# Fitting a minibinder to a helical face of an isomerase

A protein surface that mixes nonpolar side chains with charged ones poses a double problem: a binder has to shield the former from water while leaving the latter solvated or suitably paired. A 65-residue minibinder faced such a surface on 5-carboxymethyl-2-hydroxymuconate isomerase from Rhodoblastus. All structures and binding changes described here were computed, not observed in experiments.

Target sequence: MVKVLVKFNDRHVNENEIHWLAEKLPTIVAPMFDDPADPEARIFETDVVLQVAEEKPSDSHAHVEIRISAQPSEARKQRAGHIVYALRHGIRLLAHSEGHAPSLHVLDDRRLLMGVEFVEPTLAA

Starting binder: MSESDRATLRKAIAISERNGDAEGVRIASRRLAKGRPLTSDQYLEFFRRWTPEQTVELIKVAEAN

This is the structural model for those sequences.
Amino acid sequence: MVKVLVKFNDRHVNENEIHWLAEKLPTIVAPMFDDPADPEARIFETDVVLQVAEEKPSDSHAHVEIRISAQPSEARKQRAGHIVYALRHGIRLLAHSEGHAPSLHVLDDRRLLMGVEFVEPTLAA
Amino acid sequence: MSESDRATLRKAIAISERNGDAEGVRIASRRLAKGRPLTSDQYLEFFRRWTPEQTVELIKVAEAN
């Protein structure tokens, strides 16, 4: 299971753009956490739990903040830099390609905060 | 279609060939022949087929303006 938490500042990014992002994120995120050497360890879109938080981003300058949590593995840790890069730039590329999220396409690294955290599993109720 | 879009499509073909993914080759080749860039759904389909490293390879080509 991969958890994704999205926070946004509604003064800079409208809800339609966040809705678009929330629809696309599970599809973008899932393959980043696959193990391509083990087909049975594939992460599907339905394994991604996404929440749009009511809180604004932790950094007042951020327009969007995306925090991704997953169980650690050696492959995932080795790929962490590529995962962050692929997610950050993939979001901007898709926003540009569709034209549905013009505010997201232009966000630099300061405005689009992104982090991947590896945490031991917690069985949530 | 921009030269960046063509370079992106050629890169998608190259990655698909490296992976032995004939369907990926066919998708990207047809878009290139039609002079049309990848759609968002096609980007997502390729990202789903590829490792993060391969996805980064494509993104770097796509963003080289």

Initially, binder helix 3 lay against target T27, I28, G90, L93 and L94, while helix 4 ran from target R79 to L93. Each candidate was made from the working design, the best binder up to that point.

## The contact faces of helices 3 and 4

The first candidate combined A to L at position 12, Y to F at position 43 and T to L at position 55. These mutations kept predicted affinity near baseline and were not retained. Binder F43 still met target L93 and L94 without the hydroxyl, L55 gained packing against target P31 and M32, and position 12 stayed outside the interface. Contacts around target E98 also shifted, with no net benefit.

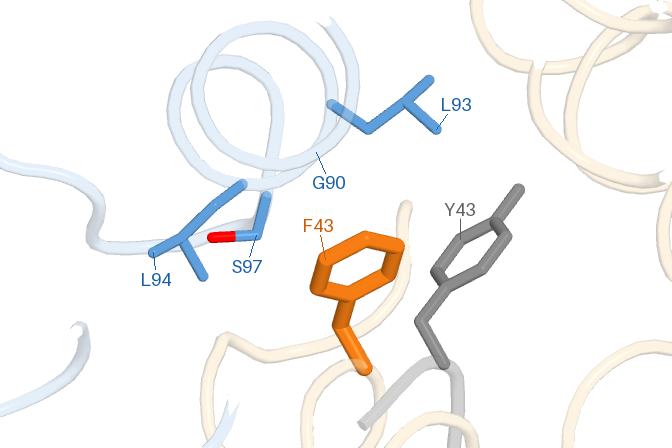
Y to F at position 43 near target G90, L93, L94 and S97, with the old side chain gray, the new one orange and target residues blue. Throughout, dashed lines are the polar contacts of just the one model drawn; the text counts only contacts that most of the models share.

Under Y to I at position 43 and R to P at position 48, predicted affinity moved downward. Binder Y43 had covered target L93 and L94, and R48 had formed a salt bridge with target E45. The candidate could not be placed reliably. Proline removes the charge and tends to disrupt helices, but its share of the loss was not isolated.

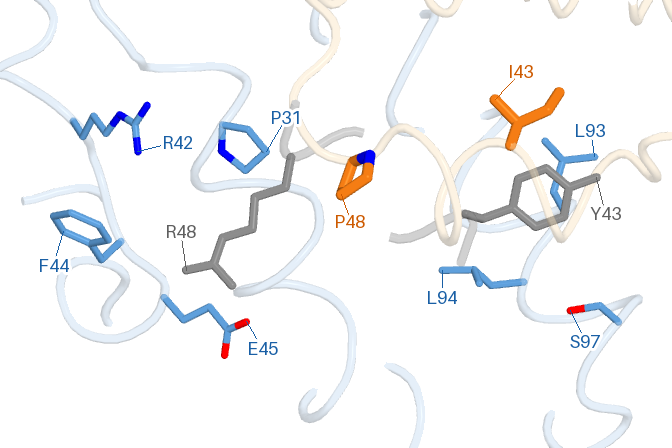
R to P at position 48 and Y to I at position 43, with target R42, E45, L93 and L94.

The candidate with E to H at position 53 and I to K at position 59 showed reduced binding in the model, and its placement was uncertain. Binder E53 had paired with target R79, while I59 had rested on target Y85, A86 and H89. Burying a charged lysine there may have been costly, although either mutation could have contributed.

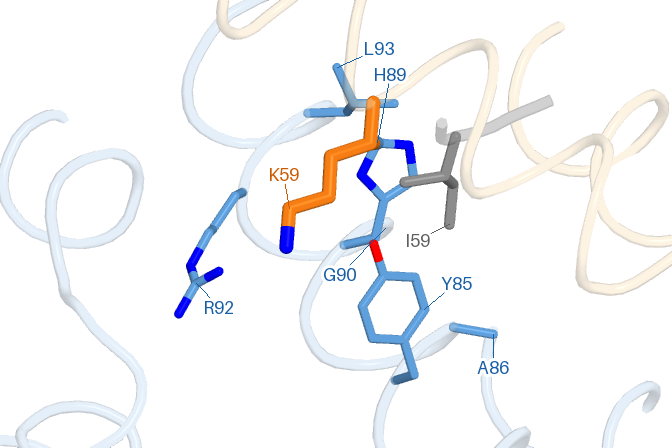
I to K at position 59, with target Y85, A86, H89 and L93.

With F to W at position 47 and W to F at position 50, predicted affinity went up, and both mutations entered the working design. Binder F47 had lain over target G90, where the absence of a side chain leaves room for a ring. The larger W47 also reached target L94. Position 50 made no lasting contact before or after, so W47 was the likelier, though unproven, cause.

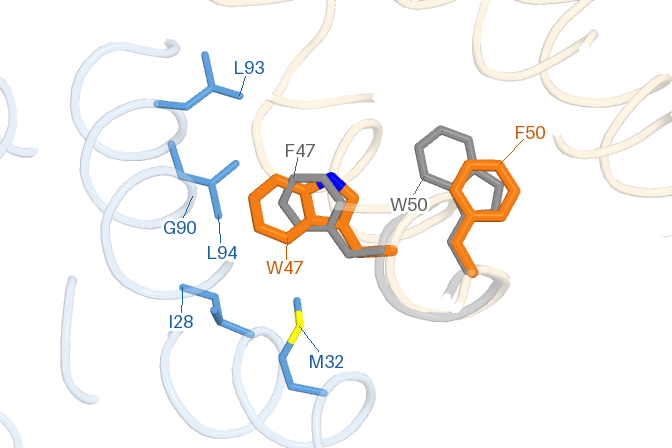
F to W at position 47 and W to F at position 50, with target I28, M32, G90 and L94.

## Helix 3 and its surroundings

Benchmarked against the working design, the candidate with S to L at position 16, T to S at position 39 and N to Q at position 65 ranked lower for predicted binding. Binder T39 had grazed target S97 and E98, whereas none of the new residues engaged the target. Elsewhere, binder W47 shifted toward target I28, A86 and L87, and binder D41 lost its salt bridge to target K24.

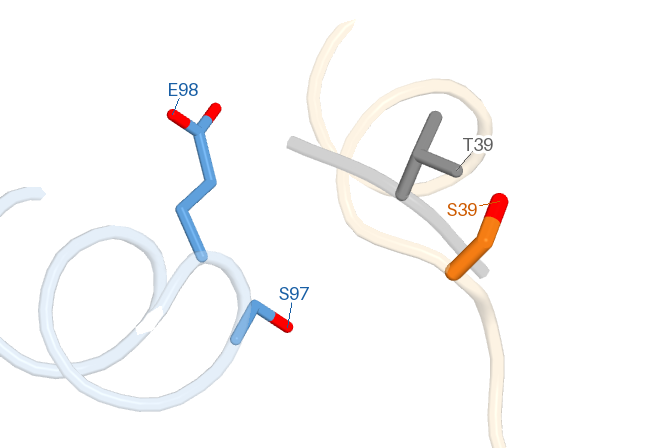
T to S at position 39, with target S97 and E98.

According to the model, Y to M at position 43 with W to Q at position 47 greatly weakened the interface. No dependable bound structure emerged. The two rings had together covered target G90, L93 and L94, and flexible replacements, one of them polar, probably matched that nonpolar patch poorly.

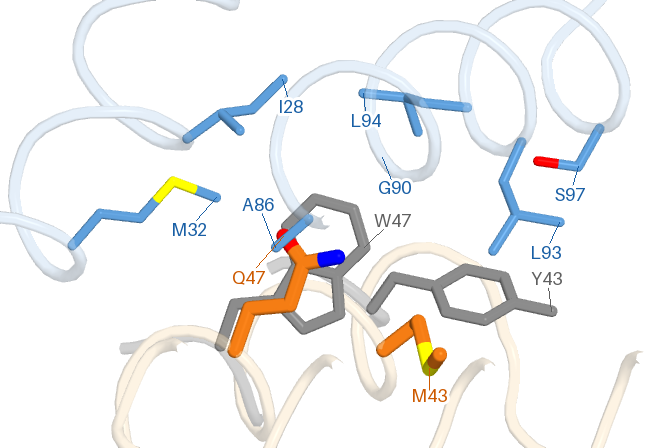
W to Q at position 47 and Y to M at position 43, with target G90, L93 and L94.

Relative to the working design, L to I at position 38, D to E at position 41 and A to L at position 62 left predicted affinity about level and were not kept. Binder residue 38 still brushed target S97, and the larger L62 met only target L93, as alanine had. Binder E41 lost the salt bridge to target K24, suggesting that this pairing was dispensable.

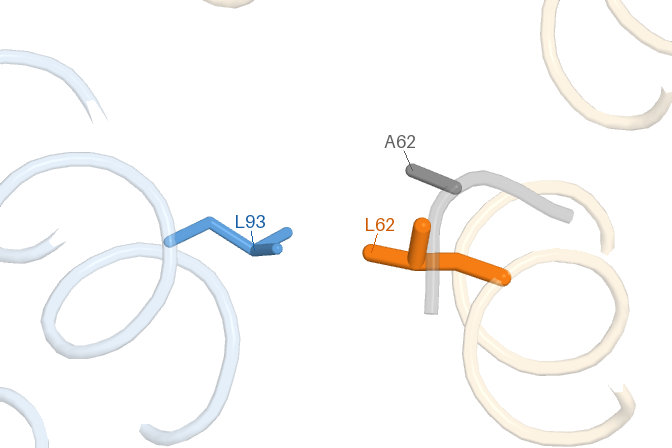
A to L at position 62, with target L93.

Under L to V at position 38, Y to F at position 43 and A to S at position 64, predicted affinity moved upward, and all three were carried forward. Binder F43 held target L93 but released L94, while V38 and S64 made no stable contact. Binder W47 left target L94, packed against target P31 and A86, and formed a hydrogen bond to the backbone of target I28. Satisfying the indole NH may have helped, although a similar shift had accompanied an earlier loss.

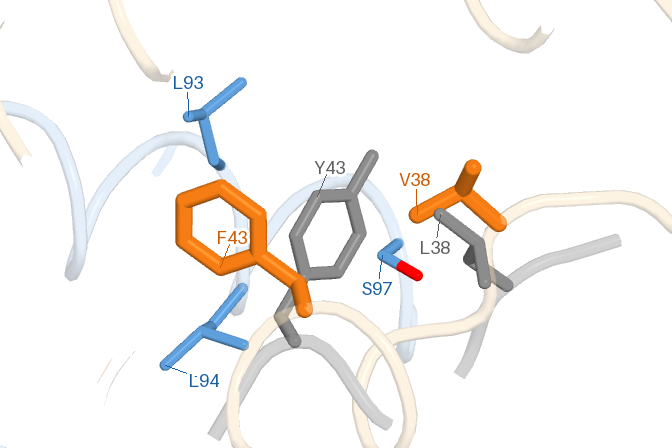
Y to F at position 43 and L to V at position 38, with target L93, L94 and S97.

The candidate with only S to L at position 16 showed sharply reduced binding in the model. Neither residue at this helix 1 position engaged the target, yet contacts changed elsewhere: binder W47 lost target P31, and helix 4 exchanged several partners. The effect was presumably indirect, perhaps passing through the binder's own fold.

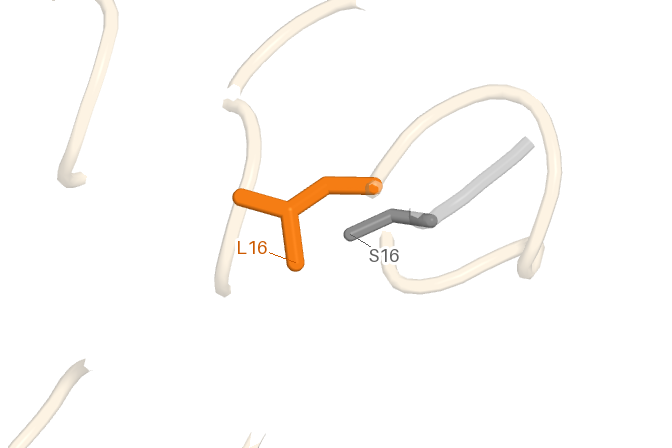
S to L at position 16, with no target residue close enough to draw.

## The start of helix 4 and its neighbours

For T to P at position 51, predicted affinity went up greatly, and the mutation joined the working design. Threonine had made no lasting contact and proline only skimmed target R79, so contacts hardly explained the gain. Proline restricts the backbone and may have held this loop in a shape that presented helix 4 to the target.

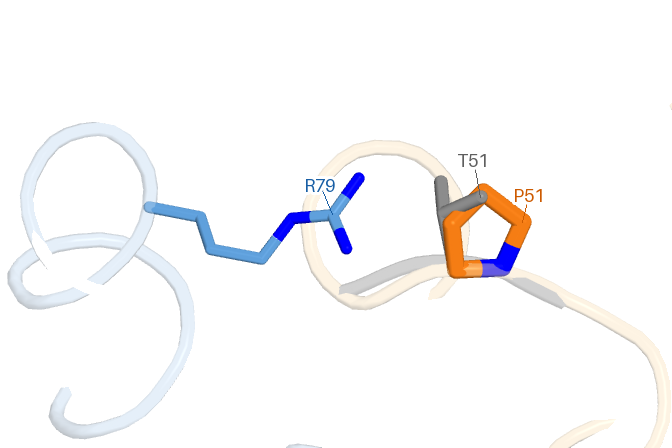
T to P at position 51, with target R79.

Against this new working design, E to I at position 45, F to L at position 46 and T to L at position 55 ranked lower for predicted binding. Binder L55 kept threonine's contact with target M32 and added A86, but binder V56 lost that same alanine. Binder positions 45 and 46 lay off the interface and could have acted through the fold.

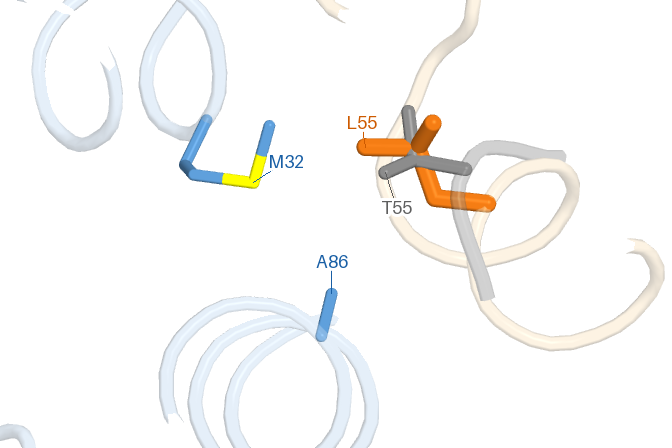
T to L at position 55, with target M32 and A86.

The model indicated that T to S at position 39, E to I at position 45 and T to L at position 55 weakened the interface severely. Binder L55 stayed on target M32, but S39 no longer brushed target S97. Binder L44 also lost target L94, and the salt bridge from binder R48 to target E45 disappeared. No single mutation could be blamed.

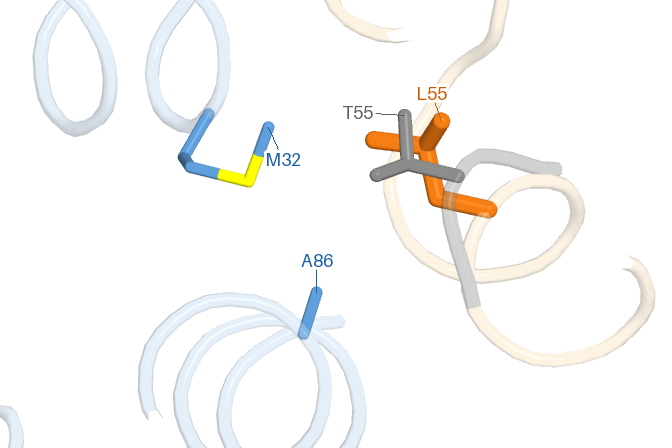
T to L at position 55, beside target M32 and A86.

With the working design as baseline, P to V at position 51 greatly lowered predicted affinity, and the binder could no longer be positioned with confidence. Valine is nonpolar and similar in size to proline but lacks its ring. This supported the inference that backbone restraint mattered more than the glancing contact with target R79.

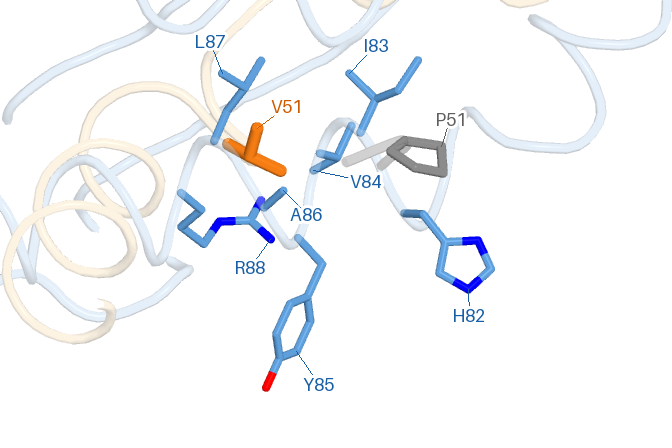
P to V at position 51, laid onto the earlier design's pose, with target H82 through R88.

Under E to A at position 53, predicted affinity scarcely moved, and the working design kept glutamate. Alanine gave up the salt bridge to target R79 but still touched target H82. Ion pairs near solvent often contribute little because water competes for both charges, which may have been the case here.

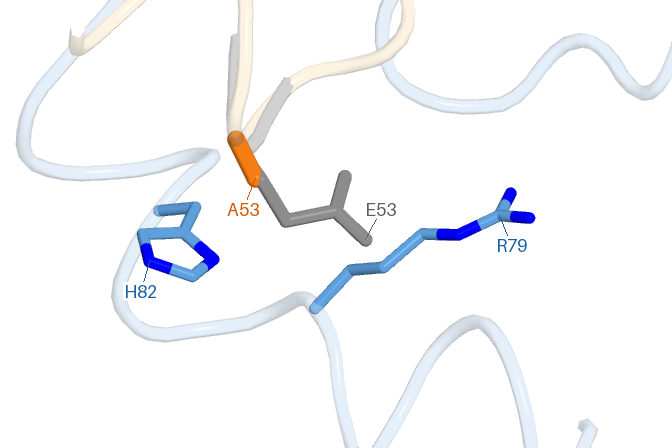
E to A at position 53, with target R79 and H82.

The candidate with K to E at position 11, Q to E at position 42 and T to L at position 55 showed much weaker predicted binding. Binder positions 11 and 42 remained off the interface and L55 kept target M32, but binder W47, V56 and E63 lost target P31, A86 and L93, respectively. Either the added negative charge or the bulk of leucine might have disturbed the fit.

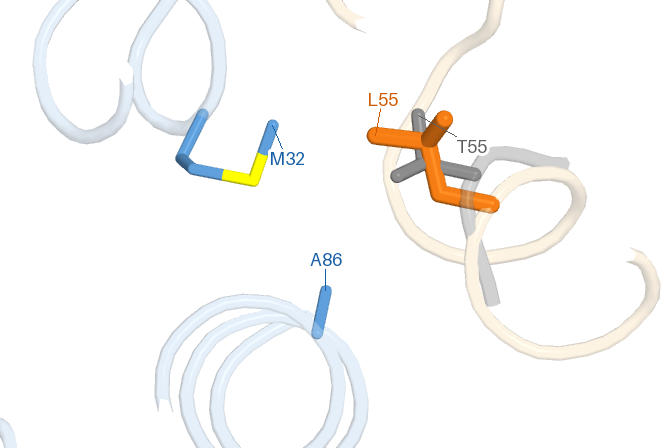
T to L at position 55, near target M32 and A86.

## The loop before helix 3 and the adjoining face

For S to L at position 16, T to S at position 39 and T to L at position 55, predicted affinity went down. Binder S39 lost the light contact with target S97, and L55 reached target A86 as binder V56 left it. Since L16 had been harmful alone, the decline could not be assigned to those local changes.

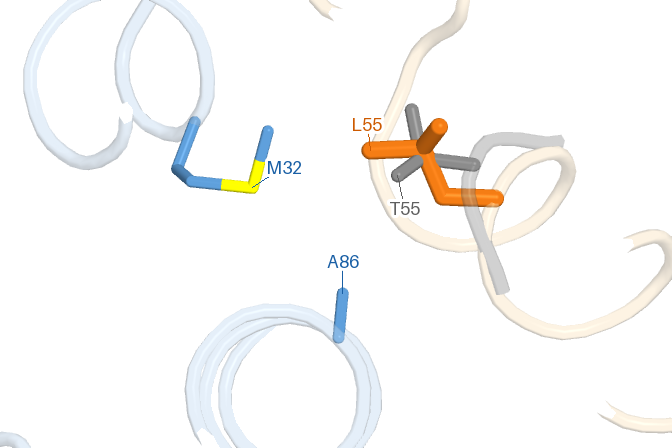
T to L at position 55, shown with target M32 and A86.

Compared with the working design, T to E at position 39 ranked far lower for predicted binding. The slight contact with target S97 vanished, as did the bridge from binder R48 to target E45 and some packing by binder W47 and I59. Repulsion from target E98 was possible, but candidates with serine here had also declined, so threonine may have helped shape the loop.

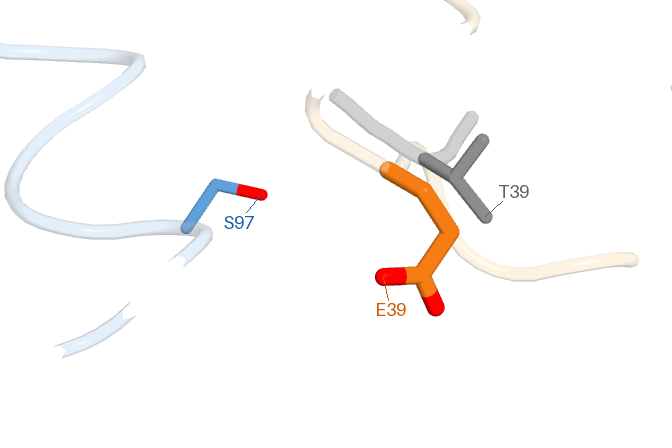
T to E at position 39, with target S97.

In the model, L to Q at position 44 weakened the interface. Leucine had packed against target T27 and L94, whereas glutamine kept L94 and formed a hydrogen bond to T27. That bond apparently did not repay the cost of taking an amide out of water and giving up nonpolar packing.

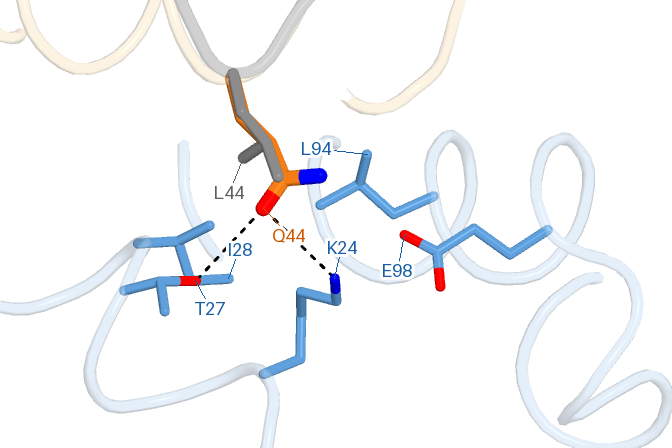
L to Q at position 44, with target K24, T27, I28, L94 and E98.

## The whole interface

The best design carried V38, F43, W47, F50, P51 and S64, and its predicted binding was far better than that of the starting binder.

Final binder: MSESDRATLRKAIAISERNGDAEGVRIASRRLAKGRPVTSDQFLEFWRRFPPEQTVELIKVAESN

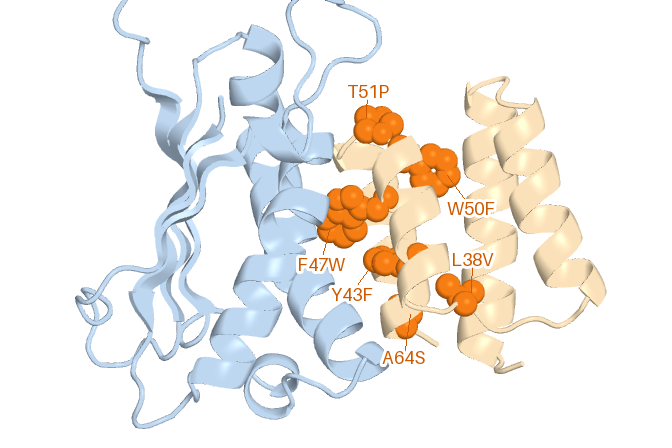
The final complex, with the target pale blue, the binder pale orange and side chains that differ from the start as orange spheres.

The predictions favored a nonpolar face on binder helix 3: an aromatic ring at 43 over target L93, leucine at 44 against target T27 and L94, and tryptophan at 47, which lay among target P31, M32, A86, L87 and G90 and hydrogen-bonded to the I28 backbone. They strongly favored proline at 51, ahead of the helix 4 face where binder P52, V56 and I59 covered the target from R79 to L93. At the margins, binder S40, R48 and E63 paired with target E98, E45 and H89, respectively, while the charge at binder position 53 appeared optional.

The predictions disfavored leucine at binder position 16, glutamate at 39, glutamine at 44 and valine at 51. With less certainty, because other mutations accompanied them, they also argued against removing the rings at 43 and 47, proline at 48 and lysine at 59. Leucine at 55 never appeared in an improved candidate.